The binder covers a patch of helix, strand and loop on a formiminotransferase-containing protein from an Elusimicrobiota bacterium. The patch mixes charged and hydrophobic side chains and includes the start of the chain. All structures and binding effects here come from computation, and none has been measured in a laboratory.

Target sequence: MGLVECVPNFSEGQNDEVISQITNAMGSVKGIKILDIEKDPNHNRCVISFVGSEDVVVEAAFKGIKKSI

Starting antibody Fv: VH: EVQLEESGPELVKPGASVKISCKASGYTITKYTMNWLRQKPGQGLEWIGWVFSGLENYNEKFKDKATLTADTSSSIVYMHLSSLTSDDNAVYFCTRDNDDGAIEYWGEGTLLTVSS VL: DILMTQTPLSLPVSLGDQASISCRSSQSLETIFGNSMLEWYLQKPGQSPTLLIYKASNRASGVPDRFSGSGSGTDFTLKISRVEAEDLGVYYCFQDYYKAETFGAGTKLEVK

Modelled complex:
Amino acid sequence: MGLVECVPNFSEGQNDEVISQITNAMGSVKGIKILDIEKDPNHNRCVISFVGSEDVVVEAAFKGIKKSI
Amino acid sequence: EVQLEESGPELVKPGASVKISCKASGYTITKYTMNWLRQKPGQGLEWIGWVFSGLENYNEKFKDKATLTADTSSSIVYMHLSSLTSDDNAVYFCTRDNDDGAIEYWGEGTLLTVSS
Amino acid sequence: DILMTQTPLSLPVSLGDQASISCRSSQSLETIFGNSMLEWYLQKPGQSPTLLIYKASNRASGVPDRFSGSGSGTDFTLKISRVEAEDLGVYYCFQDYYKAETFGAGTKLEVK
């Protein structure tokens, strides 16, 4: 069991509620810790860094992507 | 071969704090998730939080009650409980997950009694 | 928070009977890999819990084959084909898919 960091980019950098919904969906998976959220409002982008075991980070990434659609 | 040895029973007064320890042997503690859970008398189990490789996470219910730390050099995990009341009377278990995330190893439990 | 509902809460049996315990979660426990993150634990009187079943249907090491788990998604069952005295105690289902991992309330297996 190893620790993996995942650093996805999302096309939302201005609406804090939407960013919060994405991070909450990702953080709802057991074994995930959200490390950082970096906003770039000028490019309407955010970067959400999180960590967990290999399978857990894949699961969380999927939930984040699903929420962002 | 994997063993989790919890510290002994604690009797404390309301408002006090306590630090419960769990000595792990037979494995490297940074490689597996360790948990703390509690069981009040005659009741079920509640998950408190986990530690894994320098990270920790908490059940929201216990976020202001419990603080989890680990000393990797001594292979000891600690749980600090603050502002104790009789609602905190319980047996507290330290545990270790297996490779599939299930709780395979359980300590014997630490009885905490809060009374005046 | 995820609600884990066990039925029955008390299950009186005669030794040698088959026993069946149900667990329902308020949301699906299925991962994108197709596993349901549901476990069963037995707590014998005066002891720490022990793992019986993980990922809904896999027996943990050393668990007799009279124990079997089934179900997926939200509905799960633990069966004991022939209850022995050492099987008496409280059975808990546990979800470890969602943060704030959650136990069911328990099912006490006891002699009639």

HC and LC mark the binder's heavy- and light-chain residues, numbered sequentially along each chain; unmarked residues belong to the target. Each candidate is built from, and compared with, the best design so far, called the reference.

## Candidate 1: HC 52

Were the binder to carry HC Phe52Arg, how would it fare? Likely on par with the reference, so the mutation is not kept.

In CDR-H2, HC Phe52 rests on Met1 and Leu3. Arginine stays against Leu3 and hydrogen-bonds to the Met1 backbone, while HC Leu55 leaves Leu3. The polar gain may simply offset the lost packing.

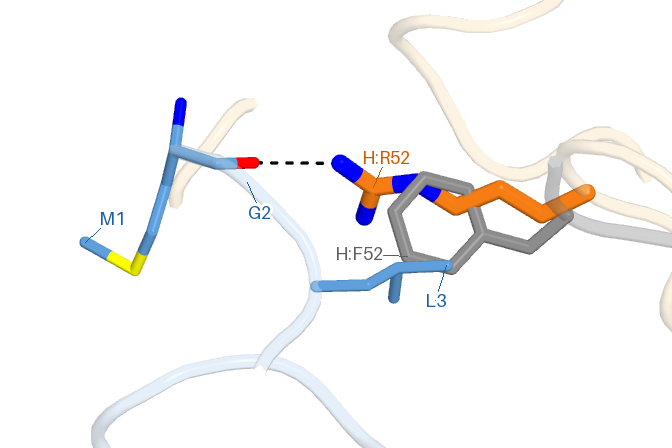
HC Phe52Arg is shown near Met1, Gly2 and Leu3, with the old side chain gray, the new one orange and target residues blue. Here and below, any dashes link polar atoms that lie close in one sampled model; the discussion ignores those that don't recur across predictions.

## Candidate 2: HC 31, HC 52 and LC 97

True or false: HC Lys31Asp, HC Phe52Arg and LC Tyr97Leu together weaken binding. False, the predicted binding is stronger, and this becomes the reference.

HC 31, in CDR-H1, only grazes Met1 either way, and HC Arg52 again bonds to the Met1 backbone. In CDR-L3, leucine gives up tyrosine's hydrogen bond to Glu59 but still lies against it and keeps the backbone bond with Lys30. LC Tyr98 gains contact with Lys63, and the Lys30 salt bridge passes from HC Asp97 to LC Asp96. No single mutation can take the credit.

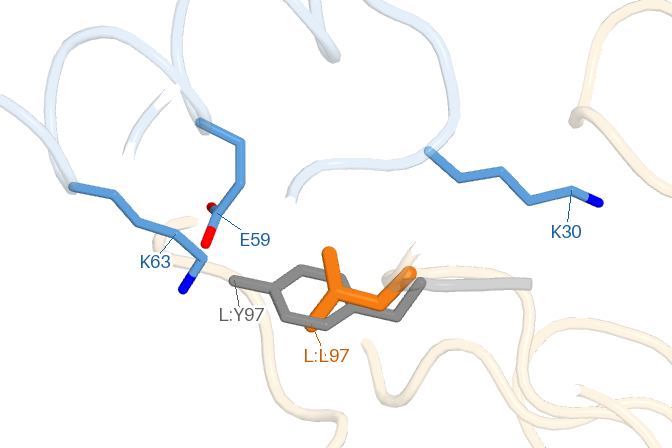
LC Tyr97Leu is shown with Lys30, Glu59 and Lys63.

## Candidate 3: HC 52

How does HC Arg52Trp stack up against the reference? Roughly level in the prediction, so arginine stays.

Tryptophan trades the Met1 hydrogen bond for broad contact with Met1, Gly2, Leu3, Gly52 and Ser53. This position seems to accept quite different large side chains.

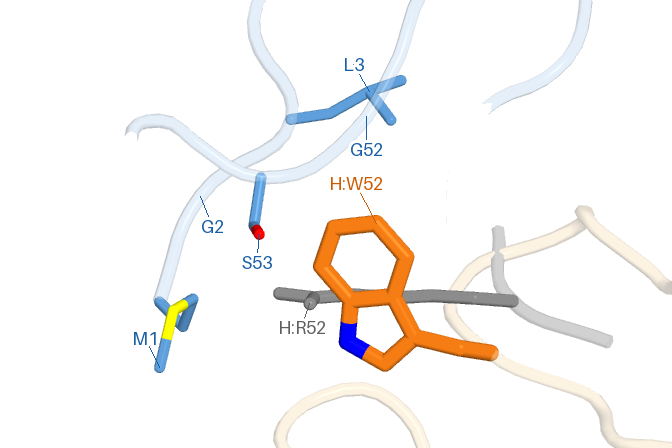
HC Arg52Trp is shown with Met1, Gly2, Leu3, Gly52 and Ser53.

## Candidate 4: HC 52 and LC 97

Would HC Arg52Phe with LC Leu97Tyr be preferred? No, the reference is predicted to bind better.

These reversions remove the Met1 hydrogen bond and restore the one to Glu59, while LC Tyr98 loses its packing on Lys63. Only HC Asp31 remains from candidate 2, so it cannot explain that gain alone. Since changes at HC 52 alone make little difference, LC Leu97 is the likelier contributor, though it is not isolated.

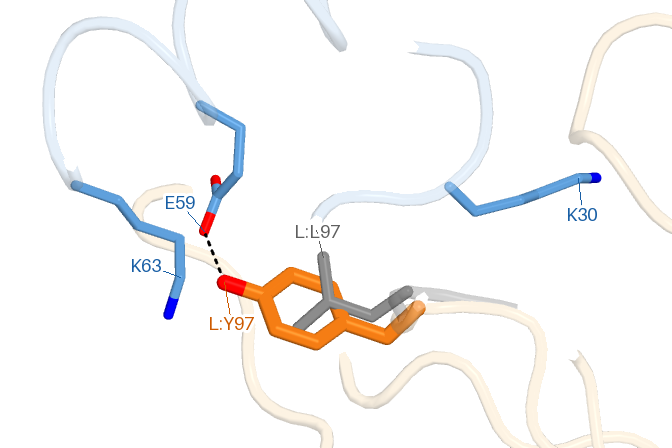
LC Leu97Tyr is shown with Lys30, Glu59 and Lys63.

## Candidate 5: LC 32 and LC 97

How would a binder with LC Ile32Val and LC Leu97Asn fare? Likely far worse than the reference.

In the reference, LC Ile32 of CDR-L1 lies against Val58 and Phe62, and LC Leu97 against Glu59. Both mutations remove hydrophobic surface beside this helix, which may matter, but the variant has no reliable modelled pose from which to read new contacts.

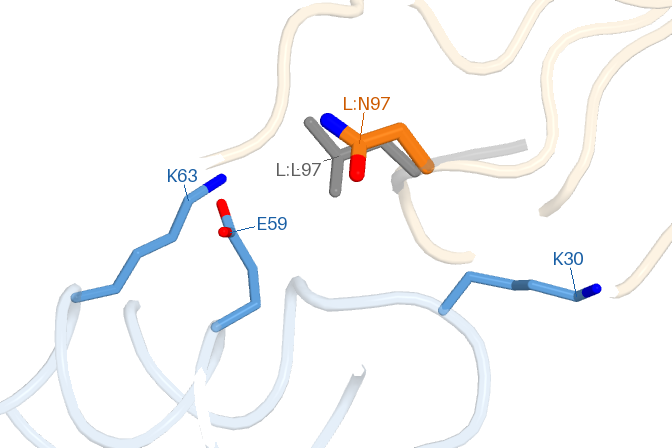
LC Leu97Asn is shown with Lys30, Glu59 and Lys63.

## Candidate 6: LC 32 and LC 99

True or false: LC Ile32Val with LC Lys99Gln makes a weaker binder. False, it is predicted to be stronger, and both mutations are carried forward.

Valine keeps the backbone bond to Glu59 and the contact with Phe62, and leans on Glu59 in place of Val58. In CDR-L3, glutamine retains the backbone bond with Ser28 and adds hydrogen bonds to the backbone of Gly27 and Ile32. HC Asp97 regains its salt bridge with Lys30.

A neutral amide plausibly suits this loop better than a lysine lying against Lys30, although the two mutations are not separated. Valine's presence here also casts suspicion on the asparagine in candidate 5.

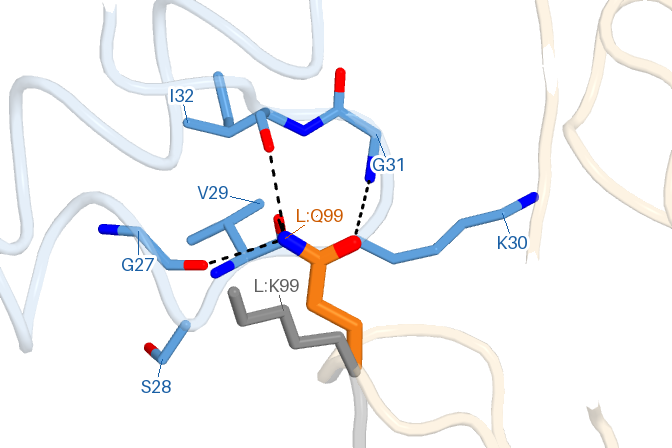
LC Lys99Gln is shown with Gly27, Ser28, Val29, Lys30, Gly31 and Ile32.

## Candidate 7: LC 98

Where does LC Tyr98Arg stand against the reference? Far behind it in predicted binding.

This CDR-L3 tyrosine lies against Ser28 and Lys63 and hydrogen-bonds to the lysine. Arginine bonds to Ser28 but brings a positive charge close to Lys63, probably replacing a favorable contact with repulsion.

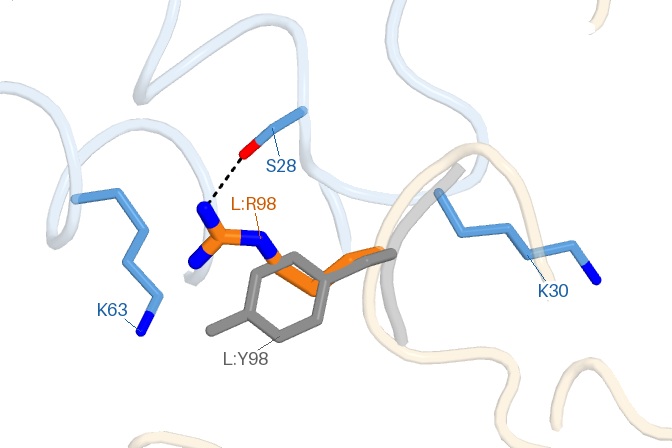
LC Tyr98Arg is shown with Ser28, Lys30 and Lys63.

## Candidate 8: LC 33

Would LC Phe33Tyr be preferred for engaging the target? No; neither is predicted to bind better, and phenylalanine stays.

Either ring in this CDR-L1 position sits against Asp55 and Val58. The added hydroxyl finds no bonding partner on the target, so the ring appears to do the work.

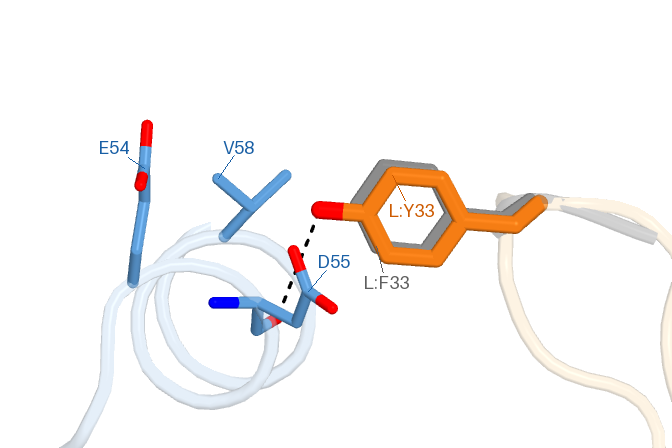
LC Phe33Tyr is shown with Glu54, Asp55 and Val58.

## Candidate 9: HC 55, HC 98 and HC 99

Were the binder to carry HC Leu55Arg, HC Asn98Asp and HC Asp99Gly, how would it fare? Likely worse than the reference.

In CDR-H2, arginine extends leucine's contact with Val51 to Leu3 and Leu35, but the neighboring HC Glu56 loses its salt bridge with Lys33. In CDR-H3, HC 98 has no lasting target contact either way, and glycine at HC 99 gives up contact with Met1. A charge among hydrophobic residues or a looser loop could be the cost.

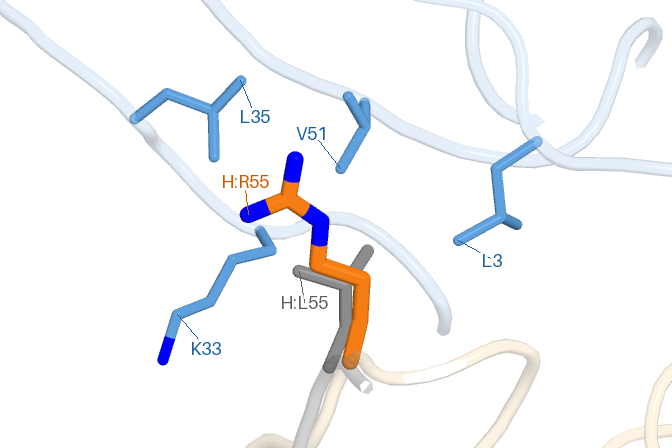
HC Leu55Arg is shown with Leu3, Lys33, Leu35 and Val51.

## Candidate 10: LC 98

True or false: LC Tyr98Gly weakens binding. True, the predicted binding is much weaker.

Glycine loses the contacts with Ser28 and Lys63 and only brushes Gly27, Lys30 and Ile32. The whole binder shifts: HC Arg52 leaves Leu3 for Gly31 and Asp55, HC Asn57 loses its bond to Ile32, and LC Val32 loses its bond to Glu59. The tyrosine seems to help hold the binder in position.

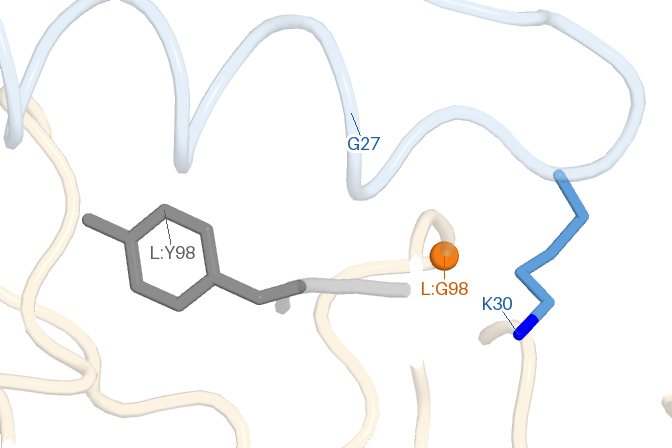
LC Tyr98Gly is shown with Gly27 and Lys30, the old binder laid onto the new pose.

## Candidate 11: HC 53, HC 97 and LC 98

How does the combination of HC Ser53His, HC Asp97Glu and LC Tyr98Trp compare? It is predicted to fall far behind the reference.

Beforehand, HC Ser53 in CDR-H2 skims Leu3, HC Asp97 in CDR-H3 pairs with Lys30, and LC Tyr98 holds Lys63. Every replacement is larger, so crowding is possible, but no dependable pose emerges and the cause stays open.

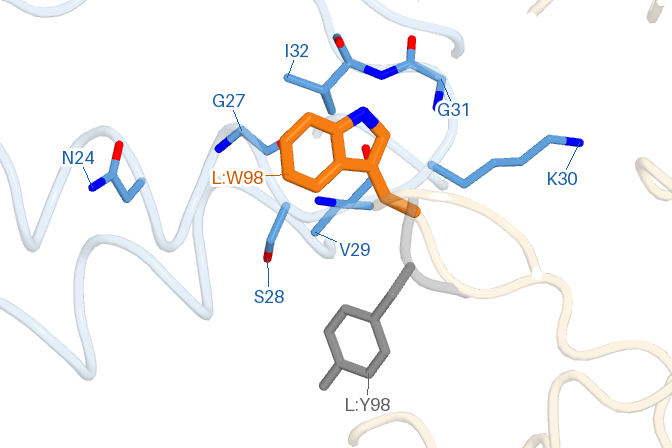
LC Tyr98Trp is shown with Asn24 and Gly27 through Ile32, the variant laid onto the earlier design's pose.

## Candidate 12: LC 101

Would LC Glu101Ile be preferred? No, the reference is predicted to bind far better.

Both side chains touch Lys30 from CDR-L3, so lost contact does not explain the result. Isoleucine removes a negative charge beside the lysine, which probably needs that compensation when enclosed by the binder.

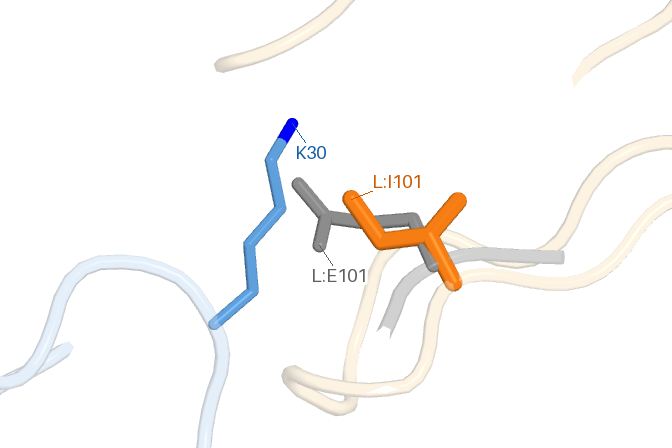
LC Glu101Ile is shown with Lys30.

## Candidate 13: LC 96

How would the binder fare with LC Asp96Ser? Likely better than the reference, which it replaces.

Old and new residues alike have only slight contact with Lys30 from CDR-L3. However, LC Glu101 now forms a salt bridge with that lysine, and HC Trp50 gains contact with Lys33. Removing a surplus acid may let the better-placed glutamate engage.

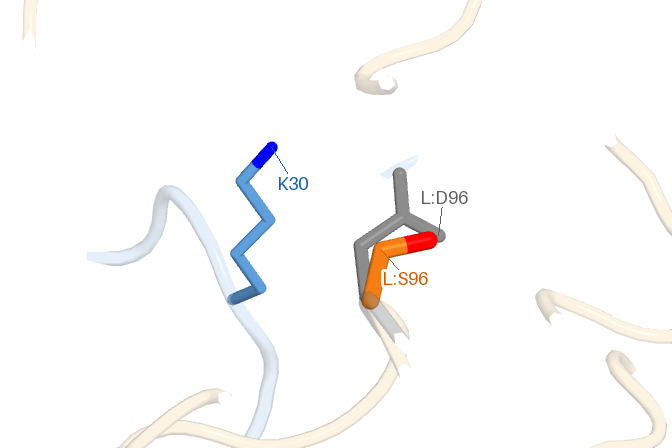
LC Asp96Ser is shown with Lys30.

## Candidate 14: LC 97

True or false: LC Leu97Pro makes a weaker binder. True, and the predicted loss is large.

Leucine supplies a backbone bond with Lys30 and packing against Glu59. Proline lacks a backbone NH and restricts the chain, so it may disturb this arrangement, although the variant yields no trustworthy pose to confirm it.

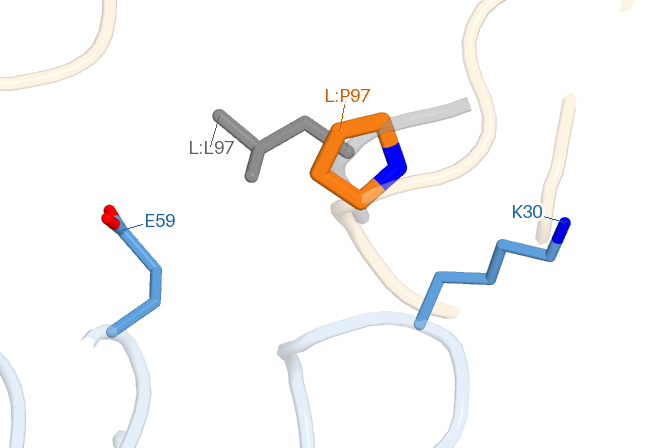
LC Leu97Pro is shown with Lys30 and Glu59, the variant laid onto the earlier design's pose.

## Candidate 15: LC 97

How does LC Leu97Thr stack up against the reference? Far behind it, by prediction.

Threonine keeps the backbone bond with Lys30 but no longer packs against Glu59. New bonds from LC Gln99 to Gly27 and Val29 do not compensate. Together with the asparagine and proline results, this suggests that the position needs a longer hydrophobic side chain.

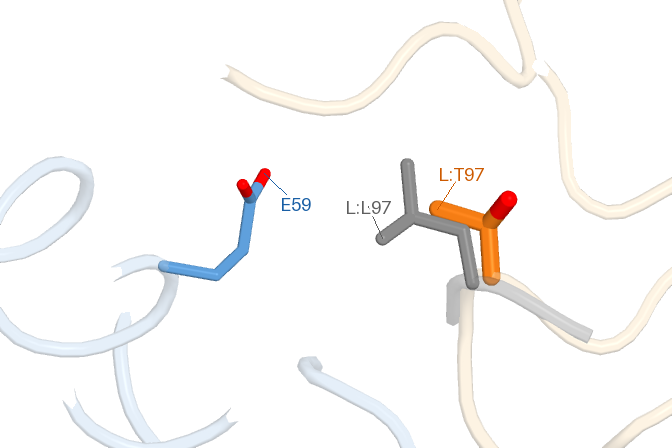
LC Leu97Thr is shown with Glu59.

## Candidate 16: HC 55 and HC 56

Would HC Leu55Ile with HC Glu56Trp be preferred? No; their predicted binding is about the same as the reference's, so neither is kept.

Isoleucine adds Leu3 and Lys33 to the contact with Val51. Tryptophan hardly reaches Lys33, giving up glutamate's salt bridge and backbone bond. Extra packing may balance the loss, or that salt bridge may contribute little.

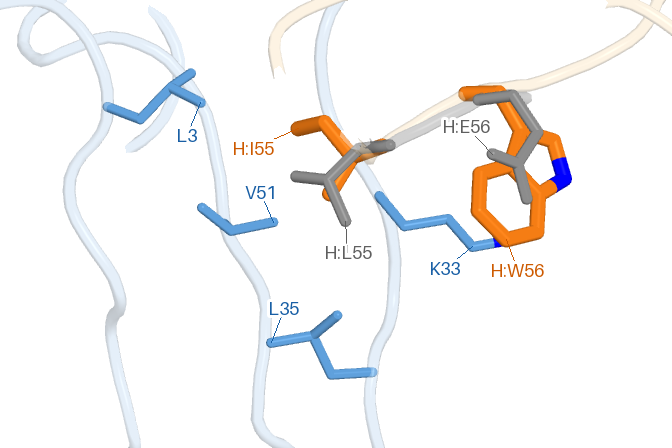
HC Leu55Ile and HC Glu56Trp are shown with Leu3, Lys33, Leu35 and Val51.

## Candidate 17: LC 100

Were the binder to carry LC Ala100Pro, how would it fare? Likely better than the reference, and the mutation is kept.

Neither residue makes lasting contact with the target. Next door, LC Gln99 gains a bond to the Gly27 backbone and contact with Ser28, while LC Val32 settles against Glu59 and HC Gly101 loses its bond to Lys30. Proline may stiffen CDR-L3 in a useful shape.

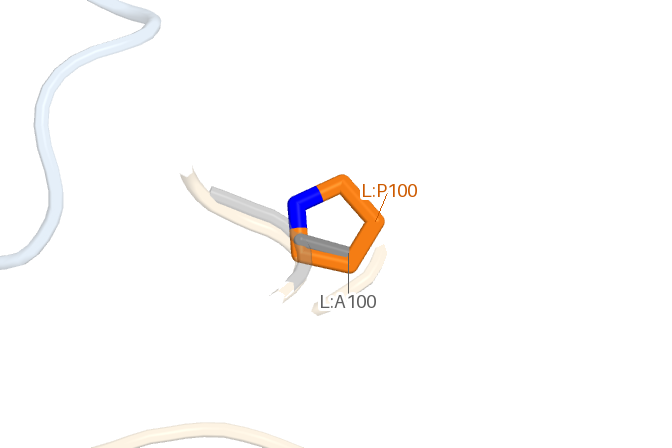
LC Ala100Pro is shown with no target residue close enough to be drawn.

## What the target wants

Candidate 17 is the best design overall, with a confidently modelled interface and predicted binding far better than the start. It carries HC Lys31Asp and Phe52Arg, and LC Ile32Val, Asp96Ser, Tyr97Leu, Lys99Gln and Ala100Pro.

Final design: VH: EVQLEESGPELVKPGASVKISCKASGYTITDYTMNWLRQKPGQGLEWIGWVRSGLENYNEKFKDKATLTADTSSSIVYMHLSSLTSDDNAVYFCTRDNDDGAIEYWGEGTLLTVSS VL: DILMTQTPLSLPVSLGDQASISCRSSQSLETVFGNSMLEWYLQKPGQSPTLLIYKASNRASGVPDRFSGSGSGTDFTLKISRVEAEDLGVYYCFQSLYQPETFGAGTKLEVK

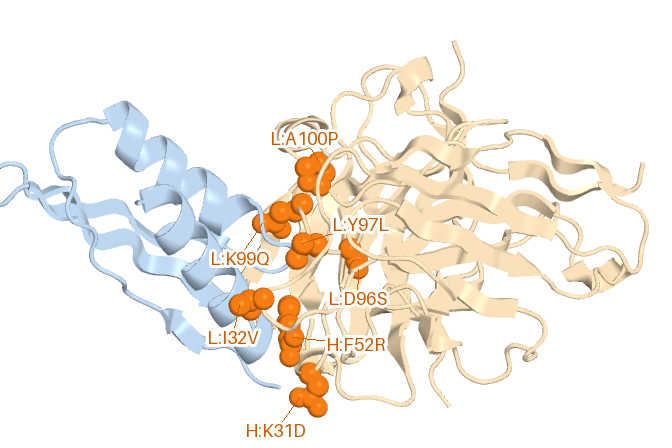
The final complex has the target in pale blue, the binder in pale orange and the side chains that differ from the start as orange spheres.

The predictions favor an interface centered on Lys30 and its loop. LC Glu101 and HC Asp97 pair with the lysine, HC Asn35 hydrogen-bonds to it, and HC Trp47 and HC Trp50 lie against it. CDR-L3 does best with serine at LC 96, leucine against Glu59 at LC 97, tyrosine against Ser28 and Lys63 at LC 98, glutamine bonding to the loop's backbone at LC 99, and proline at LC 100.

The edges appear more forgiving. LC 32 takes a branched hydrophobic residue against Phe62, LC 33 takes either phenylalanine or tyrosine against Val58, and HC 52 takes a large side chain over Leu3.

The predictions argue against a short polar residue or proline at LC 97, positive charge or a missing side chain at LC 98, and a hydrophobic replacement for the acid at LC 101.